# Varying a nanobody against a CheW-like protein

A lone cysteine sits among isoleucines and valines on the strands of the target, a CheW-like protein from Eubacteriales. Charged residues border this nonpolar surface, and the starting nanobody meets it with two loops, CDR1 and CDR3.

Target sequence: MKVQERLDSPHQEDEEIKKRYLTFWIEHQLFGMPIAQVVQIVGIQEITELPDQPDYAKGVISLRGQIIPVIDVRLRFGKREAEYTDRTCIIITRVSGRDFGLIVDEVDEVTDILPERISPPPQMKKETVETYLTGIARLGAAEDQKDKIVLLVHPGRILGEEEAEALAEPAKE

Starting nanobody: QLQLVESGGGLVQAGGSMRLSCAASRNIFLYWQGWHRQAPGKQRELVAKILGTDTYYADSVKGRFTISRDNTKNTVYLQMNSLKVEDTAVYYCAAGFDGSPHIYWGQGTQVTVSS

All structures and binding effects here are computed, not measured, and may be mistaken. Numbering runs sequentially along each chain rather than by an antibody scheme, and residues belong to the nanobody unless assigned to the target. Each design is made from, and compared with, the best so far, called the incumbent.

## Design 1: T53A and S100Y

Together, T53A and S100Y are predicted to weaken binding greatly. T53 in CDR2 has no steady target contact, while S100 in CDR3 hydrogen-bonds to the backbone of target D86. A tyrosine may be too bulky there, but the variant cannot be placed reliably and neither mutation is isolated.

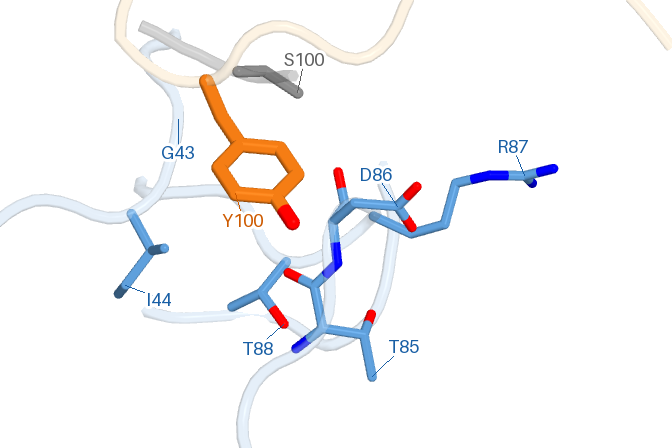
S100Y laid onto the incumbent's pose near target G43, D86 and R87, with the old side chain gray, the new one orange and target residues blue. Throughout, dashed lines are the polar contacts of just the one model drawn; a bond that most other predictions lack is treated as absent in the text.

## Design 2: R26H and H102W

With R26H and H102W, computed binding goes down. R26 in CDR1 forms a salt bridge with target D108, and H102 in CDR3 rests against target D86 and R87, hydrogen-bonding to the latter. The new pose is uncertain. A shorter, mostly neutral histidine could lose the salt bridge, and tryptophan could crowd the target loop.

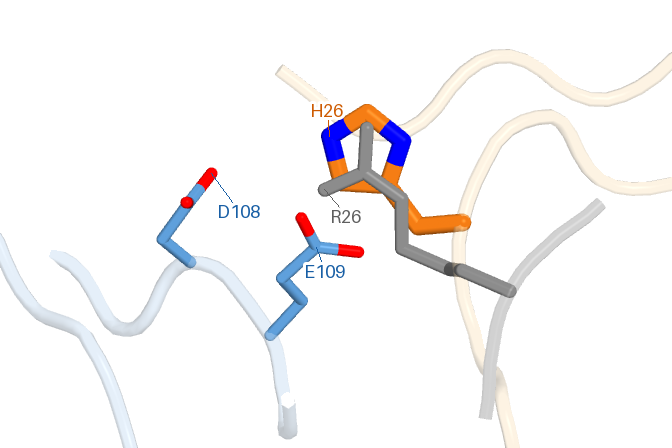
R26H beside target D108 and E109.

## Design 3: G52R and F97Y

Predicted binding is sharply reduced by G52R with F97Y. G52 in CDR2 makes no lasting contact, whereas F97 in CDR3 lies against target I41, V107 and the cysteine, C89. No dependable pose emerges, so the cost could come from replacing a flexible glycine, adding a hydroxyl to a nonpolar contact, or both.

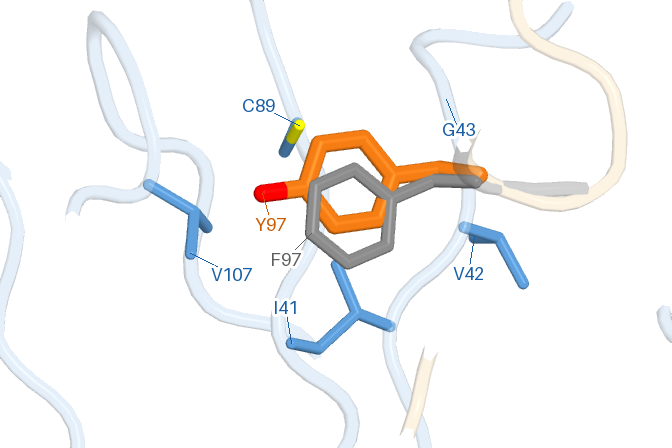
F97Y among target I41, V42, C89 and V107.

## Design 4: F29I

F29I is predicted to strengthen binding, and this design becomes the incumbent. In CDR1, the phenylalanine leans on target V110, while the isoleucine only grazes target I35 and V110. These lighter contacts do not explain the gain, though a smaller side chain may let the loop settle more comfortably.

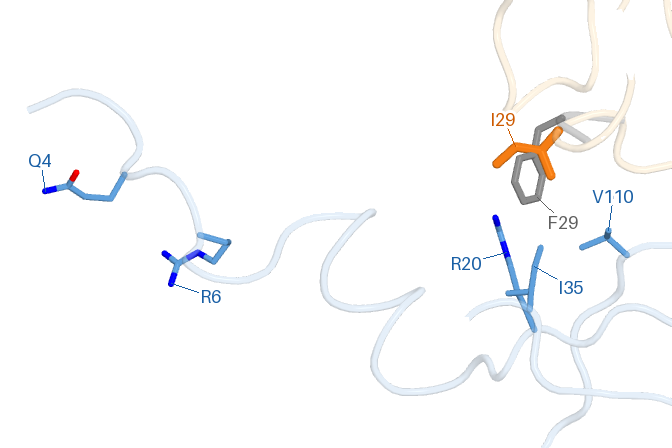
F29I near target R6, R20, I35 and V110.

## Design 5: L30W and P101Y

Computed binding falls steeply with L30W and P101Y. L30 in CDR1 nestles among target L22, I35, V38, I41 and V110, and P101 in CDR3 rests on target D86. The variant has no trustworthy placement. Tryptophan may overfill the nonpolar patch, and losing proline may loosen CDR3.

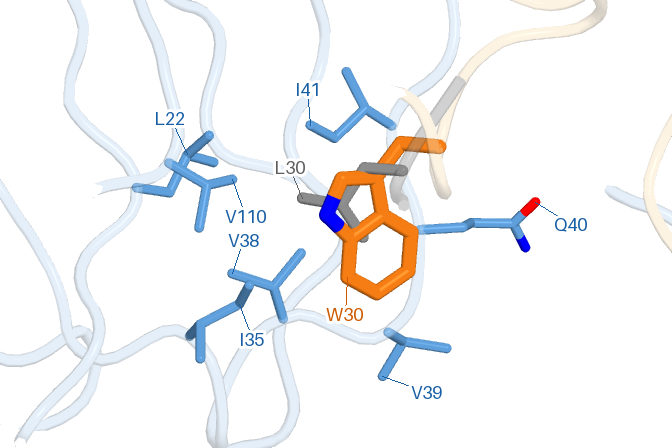
L30W among target L22, I35, V38, I41 and V110.

## Design 6: D98L and S100L

D98L and S100L greatly reduce predicted binding. In the incumbent, D98 in CDR3 shares a backbone hydrogen bond with target G43 and a salt bridge with target R64, while S100 bonds to target D86. Leucine side chains offer neither charge nor hydrogen bonds, a plausible cost, although the new contacts are unresolved.

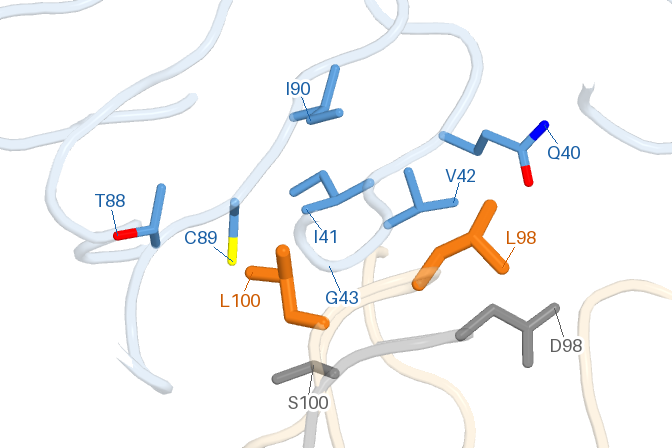
S100L and D98L laid onto the incumbent's pose near target Q40, V42, G43 and C89.

## Design 7: R26S and L30P

The pair R26S and L30P is predicted to weaken binding severely. R26 now pairs with target E109, though it also lies near the like charge of target K148. Serine cannot form that salt bridge, and proline may distort CDR1 while covering less of leucine's nonpolar patch. Without a reliable pose, both explanations are tentative.

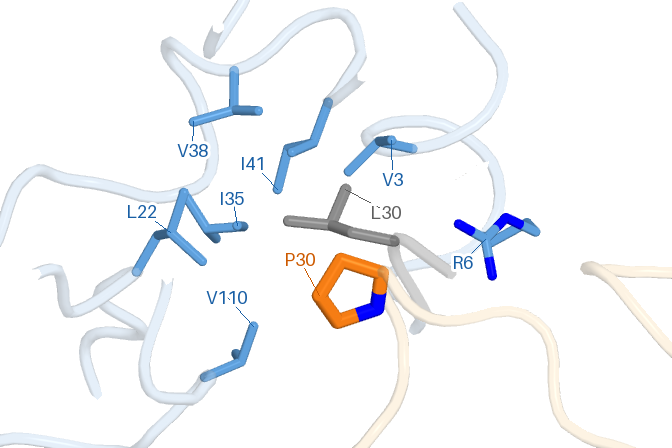
L30P near target L22, I35, I41 and V110.

## Design 8: S100G

S100G alone sends computed binding far down. Glycine lacks the hydroxyl that bonds to the backbone of target D86, and it allows more backbone motion. The resulting pose is unclear, but the outcome suggests that serine helps here through that bond or by supporting the shape of CDR3.

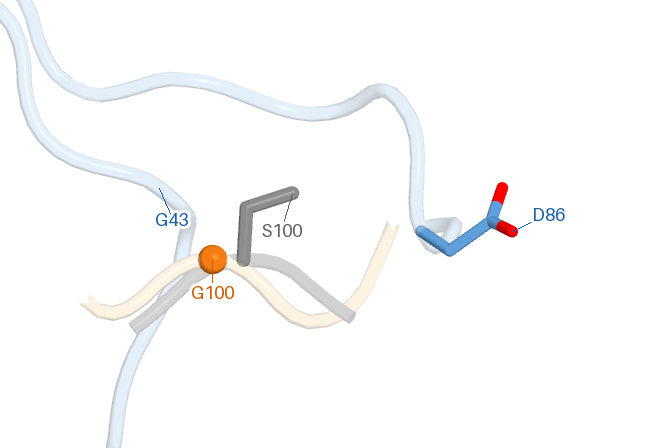
S100G beside target G43 and D86.

## Design 9: L30I and D98E

Predicted binding is improved by L30I with D98E, and both are carried forward. I30 contacts target I41 and V110, a narrower footprint than leucine's. E98 keeps the backbone bond to target G43 but shows no salt bridge to target R64. Both mutations preserve side-chain character, and the contacts do not reveal why the pair helps.

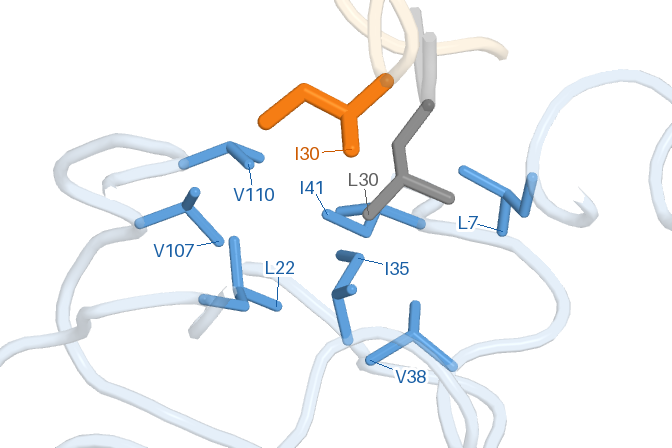
L30I among target L22, I41, V107 and V110.

## Design 10: F97Y

On its own, F97Y is predicted to weaken binding greatly. Either ring lies against target I41, V42, C89 and V107, so no packing partner is lost. The likely penalty is the added hydroxyl, which would give up water without finding a polar partner.

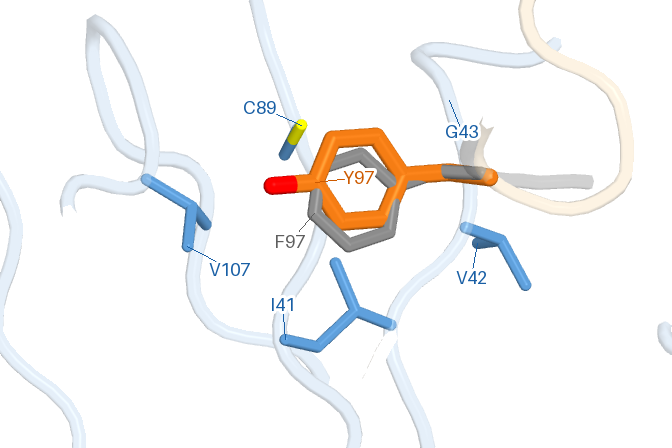
F97Y against target I41, V42, C89 and V107.

## Design 11: I29N and T53W

With I29N and T53W, predicted binding is much reduced. In this incumbent, I29 lies against target R6 and L7, and its backbone hydrogen-bonds to that arginine. Asparagine merely brushes target R20 and V110. Position 53 has no steady contact before or after, so lost packing at 29 is the likelier cause.

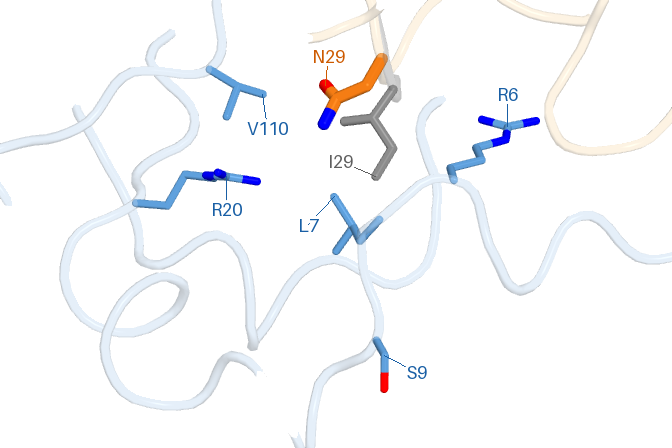
I29N near target R6, L7, R20 and V110.

## Design 12: D54I and E98S

Computed binding drops sharply after D54I and E98S. D54 in CDR2 only skims target M1, and E98 holds target G43 through its backbone. Serine could in principle keep that bond, and the variant's placement is uncertain, so the contacts leave the loss unexplained.

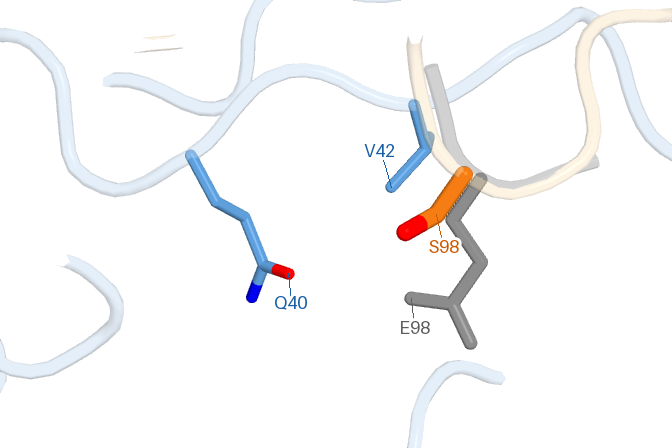
E98S beside target Q40 and V42.

## Design 13: I30D

I30D greatly reduces predicted binding. Aspartate keeps contact with target V110 and gains a salt bridge to target R6, but leaves target I41, and the pose shifts. N27 loses target V110, F97 loses target C89, and the backbone bond to target G43 passes from E98 to G99. Y31 gains a hydrogen bond to the backbone of target D108, yet the new contacts apparently cannot repay the lost nonpolar packing.

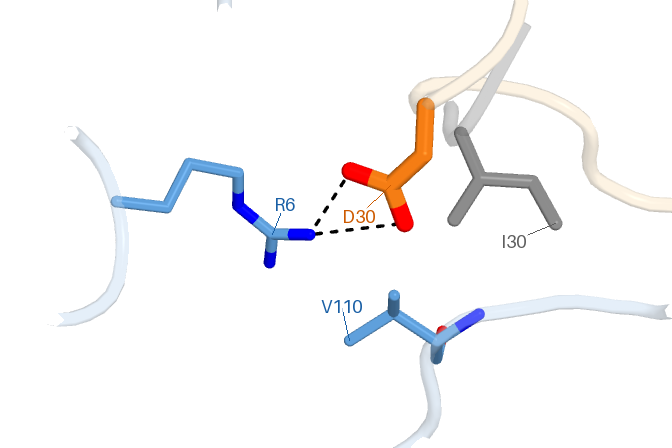
I30D near target R6 and V110, with the old binder laid onto the new pose.

## Design 14: W32E and L51E

Computed binding goes up with W32E and L51E, giving a new incumbent. W32 in CDR1 has no steady contact, while E32 lightly touches target R6. In CDR2, L51 grazes target R6, and E51 grazes target R6 and Q40. Acidic groups near an arginine may provide attraction without a close salt bridge, though neither mutation is isolated here. Elsewhere, E98 gains a salt bridge with target R64 and S100 loses its bond to target D86, so that bond appears dispensable in this setting.

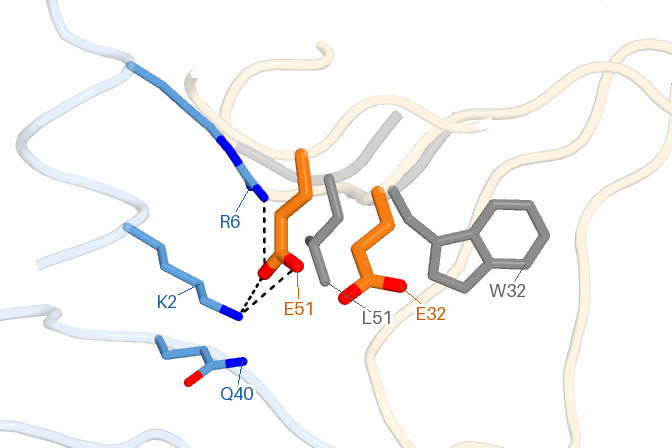
L51E and W32E near target K2, R6 and Q40.

## Design 15: T53N and G99R

T53N with G99R is predicted to weaken binding substantially. Position 53 loses a faint contact with target E5. In CDR3, G99 skims target G43 and I44, whereas arginine hydrogen-bonds to target Q45 and the backbone of target S62. These added contacts do not account for the loss; perhaps the loop needs glycine's conformational freedom.

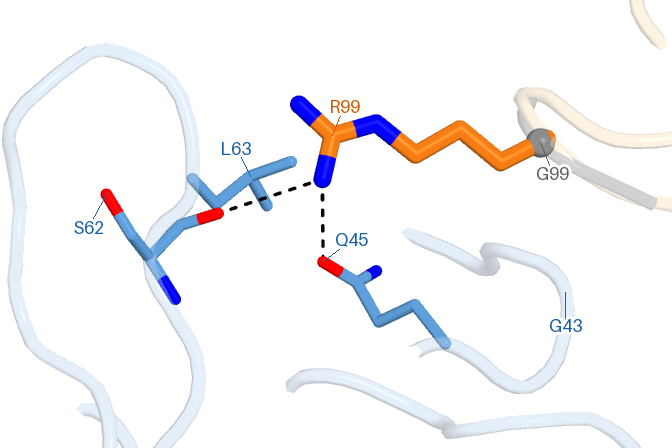
G99R near target G43, Q45, S62 and L63.

## Design 16: I29Y

Predicted binding is greatly reduced by I29Y. Tyrosine lies against target L7 and V110 and hydrogen-bonds to target R20, but gives up isoleucine's packing and backbone bond with target R6. Since phenylalanine also trails isoleucine, a ring may suit this position less well than a compact, branched side chain.

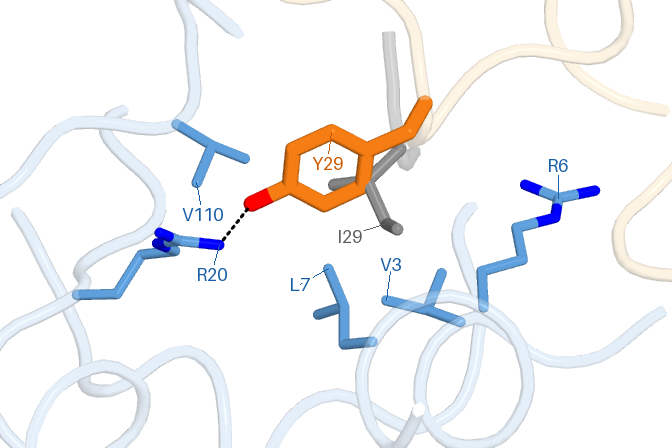
I29Y among target R6, L7, R20 and V110.

## Design 17: E51L and F97Y

Combining E51L and F97Y lowers computed binding. Leucine keeps light contact with target R6 and Q40 and also brushes target M1, but carries no charge. Tyrosine again meets the same nonpolar residues as phenylalanine. Design 10 makes its hydroxyl a likely contributor, while the share of E51L is unknown.

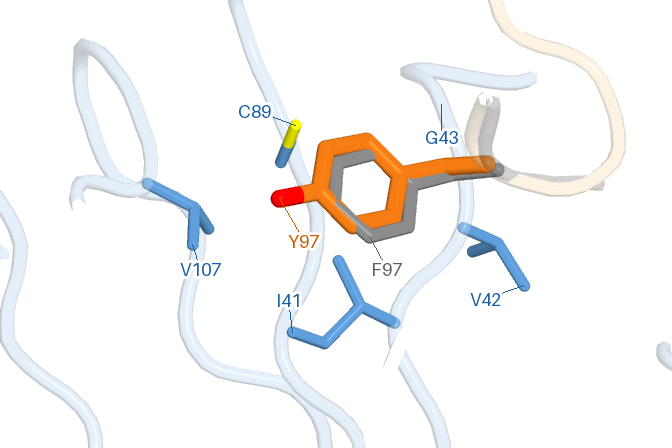
F97Y beside target I41, V42, C89 and V107.

## The resulting nanobody

The best overall is design 14, which carries F29I, L30I, W32E, L51E and D98E. Its predicted binding is greatly improved over the start, and its interface is modelled with confidence.

Final nanobody: QLQLVESGGGLVQAGGSMRLSCAASRNIIIYEQGWHRQAPGKQRELVAKIEGTDTYYADSVKGRFTISRDNTKNTVYLQMNSLKVEDTAVYYCAAGFEGSPHIYWGQGTQVTVSS

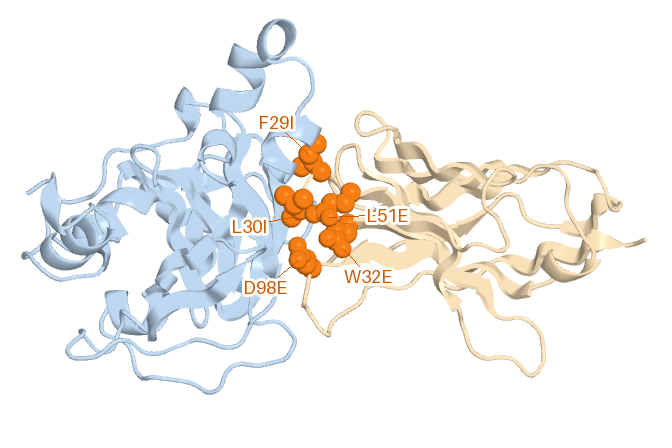
The final complex, with the target pale blue, the nanobody pale orange and side chains that differ from the start as orange spheres.

## What this target wants from a binder

The predictions favor a nonpolar core: phenylalanine at 97 against target I41, V42, C89 and V107, and an aliphatic residue such as isoleucine at 30 against target L22, I41 and V110. Isoleucine is also preferred at 29, beside target R6 and L7.

Around this core, the favored design is polar. The backbones of I29, I30 and Y31 hydrogen-bond to target R6, with the jointly introduced E32 and E51 nearby, although framework R69 brings a like charge close to it. R26 pairs with target D108 and E109. An acidic residue at 98 reaches target Q40 and R64 while its backbone holds target G43. P101 rests on target D86, and H102 engages target D86 and R87.

Single mutations argue against a hydroxyl on the ring at 97, aspartate at 30, aromatic rings at 29 and glycine in place of S100. Paired mutations suggest, less firmly, avoiding bulky replacements at 30 and 99 through 102. An extra hydrogen bond or salt bridge is not favored when it comes at the expense of the nonpolar fit.